# A nanobody against a frog fucolectin-4-like protein

Our starting design is a nanobody of 114 residues that sits with all three CDR loops against its target, a fucolectin-4-like protein from the Neobatrachia frogs.

The target sequence: MALLTSLLLLGFLALTQAQTPGCSLQSGVNDLALNGVASQISDLQLPTMGYAKNAIDDVKDTTYKDGSCTHTTKTPNPWWQVDLQQVYSISKVIITNRLDCCSDRLLGAQVRIGNSPDNNNPVCGTVTSLASATLPFCCNGMVGQYISVVIPGRSEYLTLCEVEVYGDRVKGCH

The starting design: QVQLVESGGGLVQVGGSLRLSCVVSGSIFSYFRVGWYRQAPGKRREMVADISPTGKTYYAGSVKGRFTISRDNAKKTSYLQMNNVKPEDTGVYYCRLKSEDDYWGQGTQVTVSS

Predicted complex (target, then binder):
Amino acid sequence: MALLTSLLLLGFLALTQAQTPGCSLQSGVNDLALNGVASQISDLQLPTMGYAKNAIDDVKDTTYKDGSCTHTTKTPNPWWQVDLQQVYSISKVIITNRLDCCSDRLLGAQVRIGNSPDNNNPVCGTVTSLASATLPFCCNGMVGQYISVVIPGRSEYLTLCEVEVYGDRVKGCH
Amino acid sequence: QVQLVESGGGLVQVGGSLRLSCVVSGSIFSYFRVGWYRQAPGKRREMVADISPTGKTYYAGSVKGRFTISRDNAKKTSYLQMNNVKPEDTGVYYCRLKSEDDYWGQGTQVTVSS
């Protein structure tokens, strides 16, 4: 039966069709974070200034020394946040991690989306693999004004070279 | 005080070339990234090119192969060489010094005509 190869794959149809609709980007969709206001718990001052705004400057340079990544000091539960300035339905968040050293520090980091600035909003996703510097998260239309990245439960440095946010204005909300 | 002044804008024909300059007053130039941005009427300001303090460059896909960003730290100047210009390159071009307090120039108009 024509079910042999395609239906072994179709026996896995639910697996291949488990793609979330919120991961698809439409043509013309722009990074919402570029117009946001970034903050983080603390700034590493030396040897390069790791400003929170470096993650929303549309430059995905993965080398921290080039001055395009954020960097906290070592602190419990470090966090970074962008205020999108209004409420959106968030389809996708993409983190660009540091590659010149220390990329494993990002393991267990959580992407959180919501309307509170306290970094305690619902989790969209968690960093579970560092096979790539580019870490996409499907957020399934989670609604929020604040996007945060938090490493919970330990003292660590938080370094982000870019955070991209894709989504739409919330319909019917004025 | 840090001030950024763009120059070199003007009218250029499709397929032509133009060189923009951004002169930065103040001693901090050599420590920070410089970005060039453009804004067409009714559109968002978009990044066009970016250069690190040591000369590593980044380009928007729409200008790769046509535009070249450079910097001269001794002259505290960044350059944007625009080659093979297209009508969609029309807009106000701004330079940005990416320090703790972002500094922007006032912009220079580029108009591409057929």

Numbering runs sequentially along each chain, not by an antibody scheme. However plausible they look, the structures and binding effects here are all computed, and none is measured.

In CDR1, the binder's R33 forms a salt bridge with target D61, hydrogen bonds to the D66 backbone and rests against S68. In CDR2, K56 pairs with target D66, D50 and Y58 lie against V59, and Y58 hydrogen bonds to D61. In CDR3, K98 pairs with target D57, E100 leans on Y51, and D102 pairs with K53, to which the backbones of S99 and E100 also hydrogen bond.

## The loop around target D61 and D66

We begin with R to E at position 33, which lowers predicted affinity relative to the starting design. The variant has no reliable pose, so its contacts are unknown. Arginine paired with target D61, and a carboxylate among these aspartates would plausibly be repelled. We keep R33.

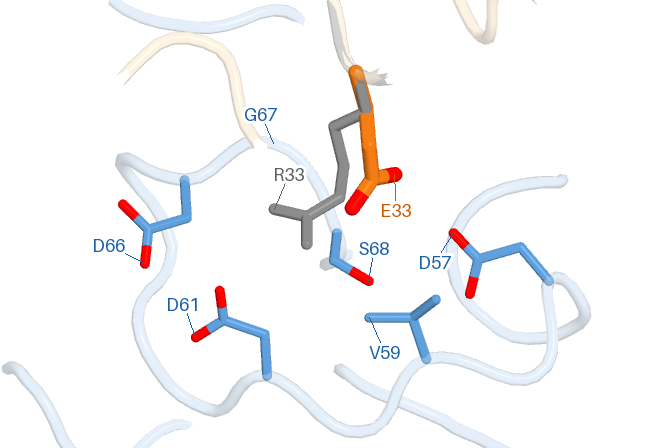
R to E at position 33, overlaid on the earlier pose near target D61, D66 and S68, with the old side chain gray, the new one orange and target residues blue. Only one of the repeated predictions is pictured each time, with dashes for its possible hydrogen bonds; only those that persist from model to model count as bonds in the text.

Y to R at position 58 is predicted to impair binding. Again no dependable pose emerges. Although a positive charge might seem to suit target D61, arginine may be a poor substitute for the ring that covers V59. Y58 stays.

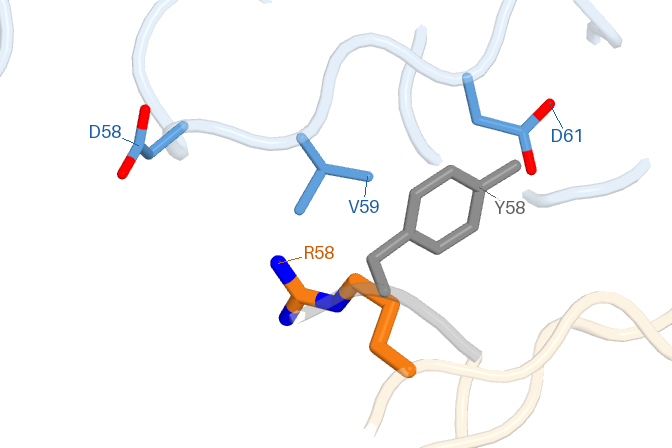
Y to R at position 58, with target D58, V59 and D61.

With T to Y at position 54 in CDR2 and S to A at position 99 in CDR3, modelled binding is enhanced. Threonine grazed target D66, and tyrosine grazes both K65 and D66. Alanine keeps the backbone hydrogen bond to K53, which needs no hydroxyl, while the one from binder E100 disappears. These contacts do not explain the gain or divide the credit. Both substitutions carry forward.

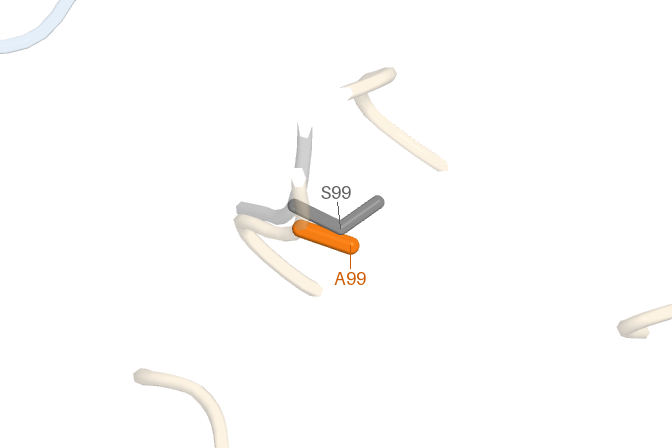
S to A at position 99, with no target residue close enough to draw.

Next come Y to G at position 54, Y to M at 58, R to G at 96 and K to Y at 98, together predicted to fall far below the best design so far. No convincing pose remains. Removing CDR3's R96 takes a like charge away from target K53, but the set also removes the ring on V59 and the lysine paired with D57. We cannot single out a cause, and keep none.

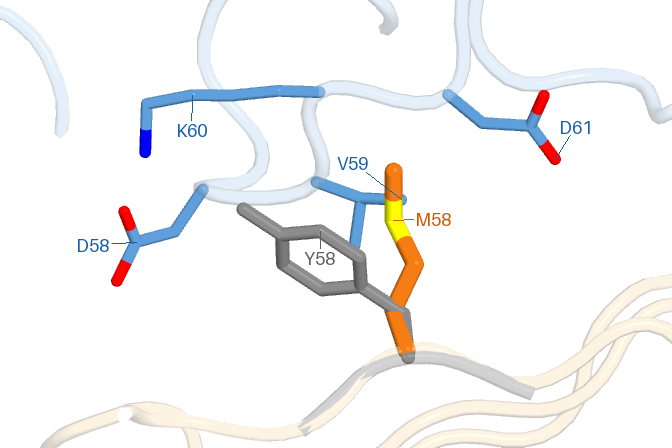
Y to M at position 58, overlaid on the earlier pose beside target V59, K60 and D61.

Combining R to M at position 33, Y to R at 54, Y to V at 58 and E to D at 100 sharply lowers predicted affinity. The pose is uncertain. Methionine cannot replace the salt bridge to target D61, and valine and aspartate have less reach toward V59 and Y51. Any of these could matter, and the set is dropped.

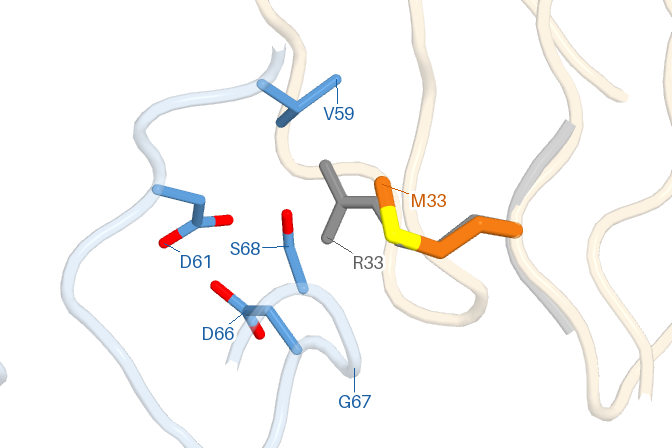
R to M at position 33, overlaid on the earlier pose near target D61, D66, G67 and S68.

## CDR3 and its neighbours at target Y51 and K53

D to N at position 102 is expected to impair binding severely. Aspartate lay against target K53 and formed a salt bridge, while the variant finds no reliable pose. Asparagine is similar in shape but neutral, suggesting that the charge matters in this particular background. D102 stays.

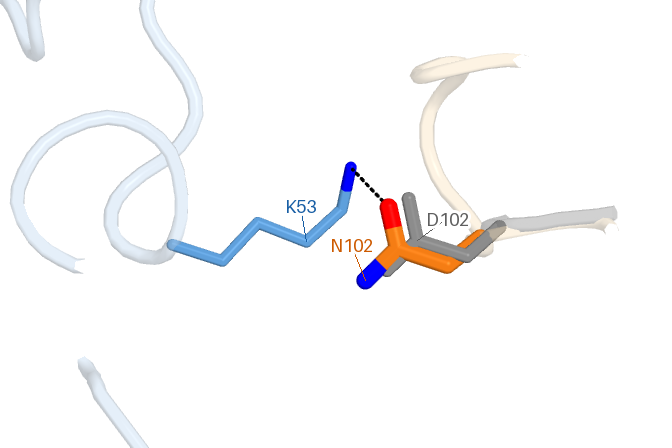
D to N at position 102, beside target K53.

With Y to T at position 54 and E to R at 100, modelled binding is roughly maintained. Threonine again just brushes target D66, and arginine leans on Y51 as glutamate did, while binder K98 loses its salt bridge to D57. The contact with Y51 may depend more on a long side chain than on its charge. Neither substitution is adopted.

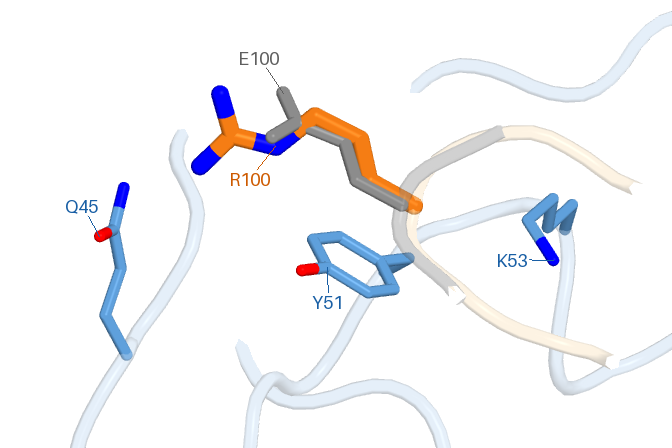
E to R at position 100, with target Q45, Y51 and K53.

R to F at position 33 with D to R at 102 is predicted to do far worse than the best design so far. There is no trustworthy pose. The salt bridges to target D61 and K53 both lose their binder partners, and the new arginine could repel K53. We discard the pair.

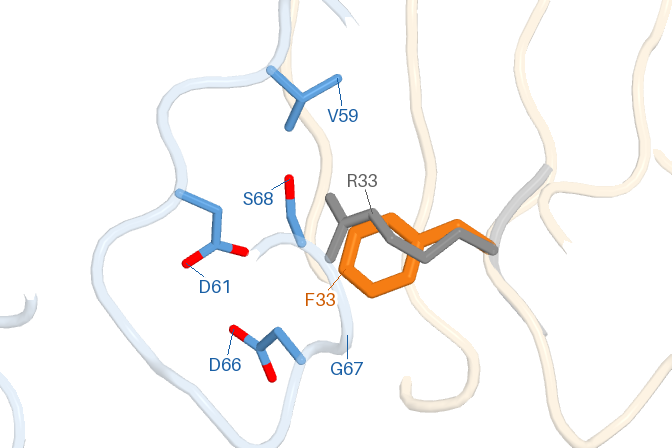
R to F at position 33, overlaid on the earlier pose near target D61, D66, G67 and S68.

D to P at position 50 with D to Y at 102 greatly lowers predicted affinity. The complex is again unresolved. Proline could distort the strand that meets target V59, and tyrosine puts an uncharged, bulky ring beside K53. Neither is kept.

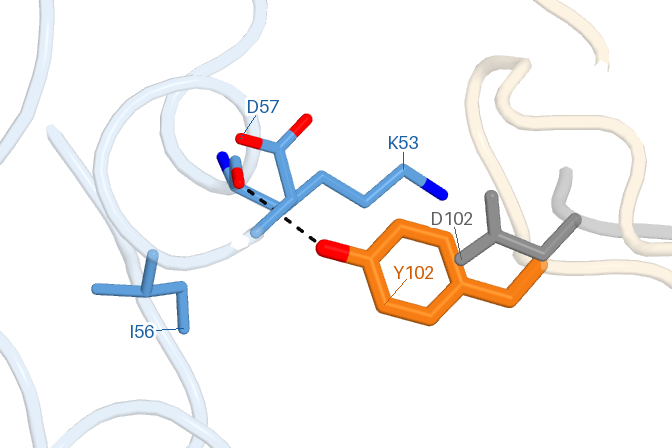
D to Y at position 102, with target K53, I56 and D57.

E to N at position 100 is expected to weaken binding greatly. Glutamate rested on target Y51, and the variant has no dependable pose. Since the design with arginine here held up, lost length is a likelier explanation than lost negative charge. E100 stays.

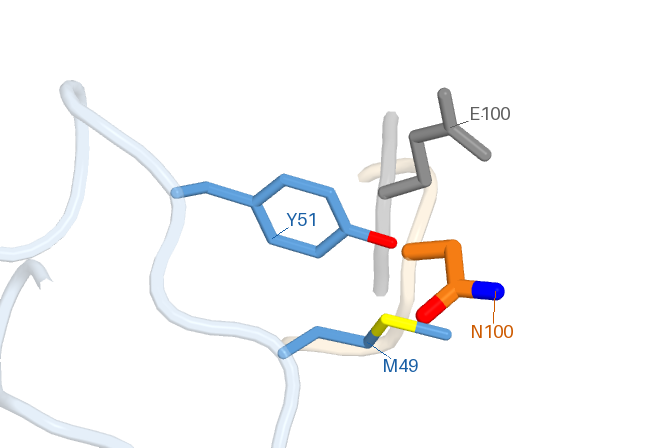
E to N at position 100, near target M49 and Y51.

## CDR2 at target D66

With S to N at position 52, modelled binding is enhanced. Serine simply lay against target D66, whereas asparagine hydrogen bonds to its backbone, plausibly thanks to the amide's longer reach. Binder M47, in the framework, now meets V59, and E100 regains its backbone bond to K53. R33 loses its salt bridge to D61, K56 no longer presses against D61, and R96 is no longer close to K53. We carry N52 forward.

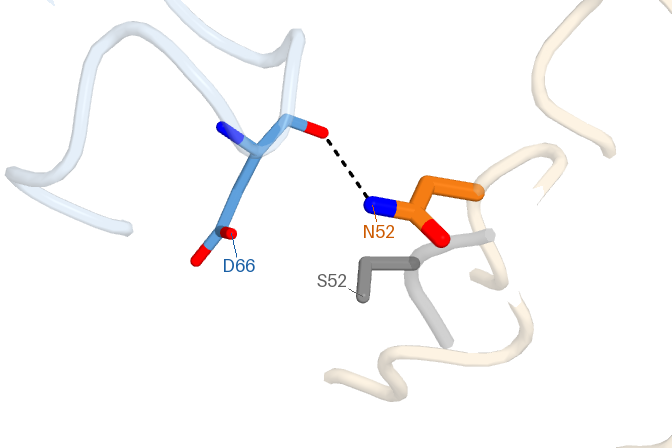
S to N at position 52, beside target D66.

K to R at position 56 is predicted to improve on the best design so far. Lysine had been bridging target D61 and D66. Arginine pairs only with D66 and also lies against it, which may suit its broad, flat guanidinium group. Binder R33 meanwhile trades its bond to the D66 backbone for a hydrogen bond to N54 and a salt bridge to D57, so the gain may be partly indirect. R56 is kept.

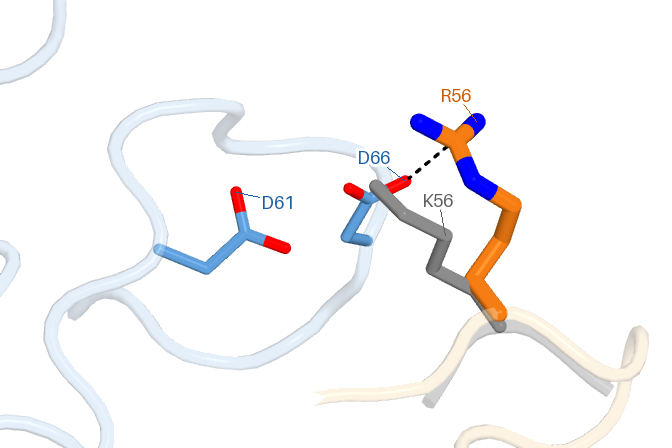
K to R at position 56, with target D61 and D66.

## The stretch from target K53 to V59

K to Y at position 98 sharply lowers predicted affinity. Tyrosine still touches target D57 but cannot form lysine's salt bridge. Binder M47 gains a backbone hydrogen bond to D58, and binder D50 no longer sits close to the like charge of D57, yet these do not compensate. Contact without positive charge appears insufficient here, so K98 stays.

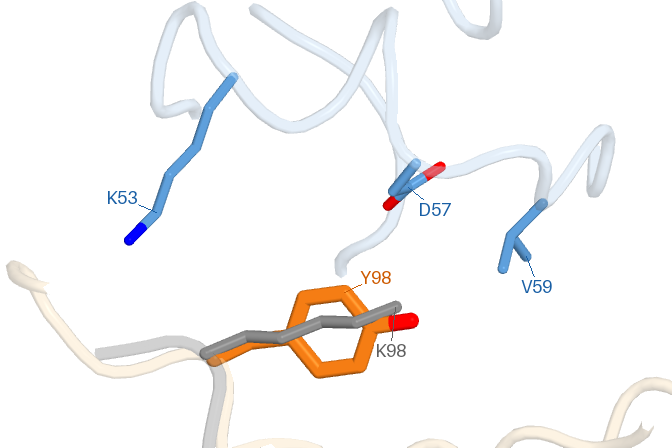
K to Y at position 98, with target K53, D57 and V59.

F to S at position 32, R to I at 96, D to N at 101 and D to N at 102 are together expected to improve binding. In CDR1, F32 only grazed target Y51, as R96 in CDR3 grazed D57, and neither replacement makes a steady contact. Position 101 brushes K53 before and after. N102 still lies against K53, with a hydrogen bond replacing the salt bridge, and E100 loses its backbone bond.

Notice that this same substitution at 102 fared very badly alone in an earlier background. Its effect seems to depend on its surroundings, and the contacts do not tell us which change brings the gain. All four carry forward.

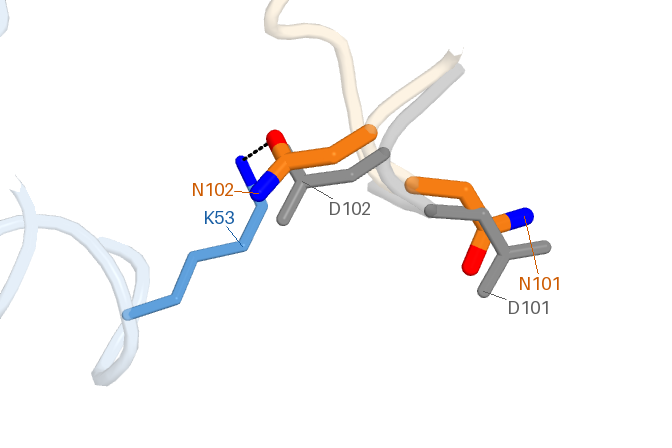
D to N at positions 101 and 102, beside target K53.

With R to Y at position 33, K to S at 98, E to D at 100 and N to E at 101, modelled binding is greatly reduced. No reliable pose survives. Both binder side chains paired with target D57 are gone, and the one on Y51 is shorter. These are plausible causes, though we cannot separate them, and the set is dropped.

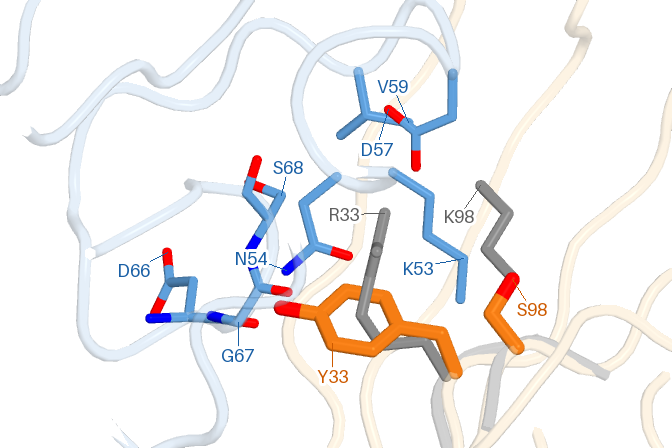
R to Y at position 33 and K to S at 98, overlaid on the earlier pose near target K53, D57, G67 and S68.

Y to W at position 58 is predicted to do far worse than the best design so far. Tyrosine lay across target V59, K60 and D61. Tryptophan touches V59, D61 and D66 instead, and binder M47 loses its contact with V59. The larger ring may disturb a close fit, so being aromatic is apparently not enough. Y58 stays.

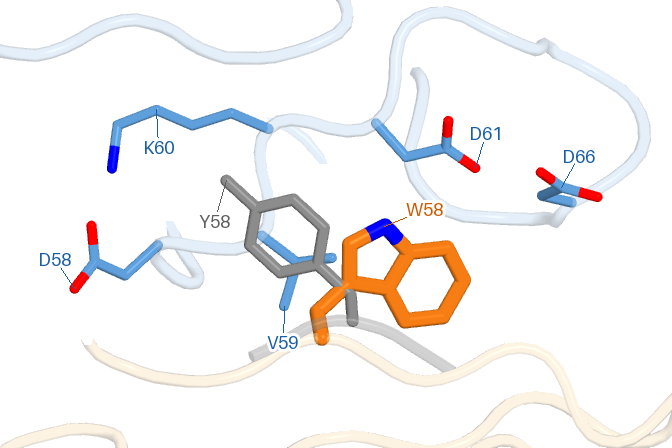
Y to W at position 58, with target V59, K60, D61 and D66.

## What this target wants

The best design overall carries S32, N52, Y54, R56, I96, A99, N101 and N102. It has a confidently modelled interface and is predicted to bind far better than the start.

Its sequence: QVQLVESGGGLVQVGGSLRLSCVVSGSIFSYSRVGWYRQAPGKRREMVADINPYGRTYYAGSVKGRFTISRDNAKKTSYLQMNNVKPEDTGVYYCILKAENNYWGQGTQVTVSS

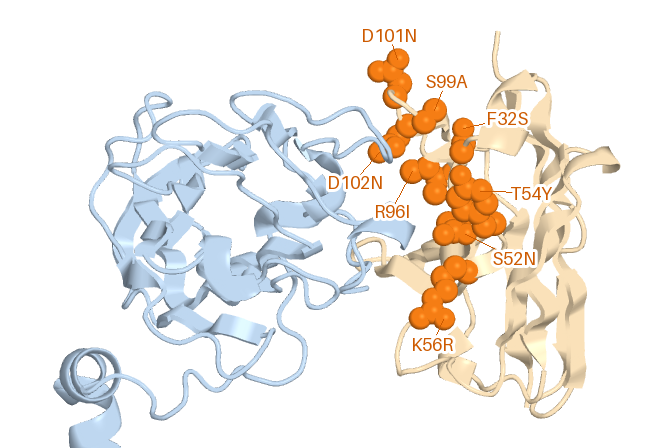
The final complex, with the target pale blue, the binder pale orange and side chains that differ from the start as orange spheres.

The predictions favor positive side chains facing the target's aspartates: R33 and K98 at D57, and R56 at D66. They favor an amide at binder position 52 to reach the D66 backbone, and tyrosine at 58 across target V59, K60 and D61. Framework residues Y37, R44 and M47 extend the interface, though none is varied here.

In CDR3, they favor a long side chain at 100 against target Y51, a backbone hydrogen bond from 99 to K53, and a compact polar partner for K53 at 102, either aspartate or asparagine depending on the background.

They argue against replacing R33 or Y58, removing the positive charge at 98, or shortening the side chain at 100. Large side chains at 102 also look unfavorable, although they appear only alongside other substitutions.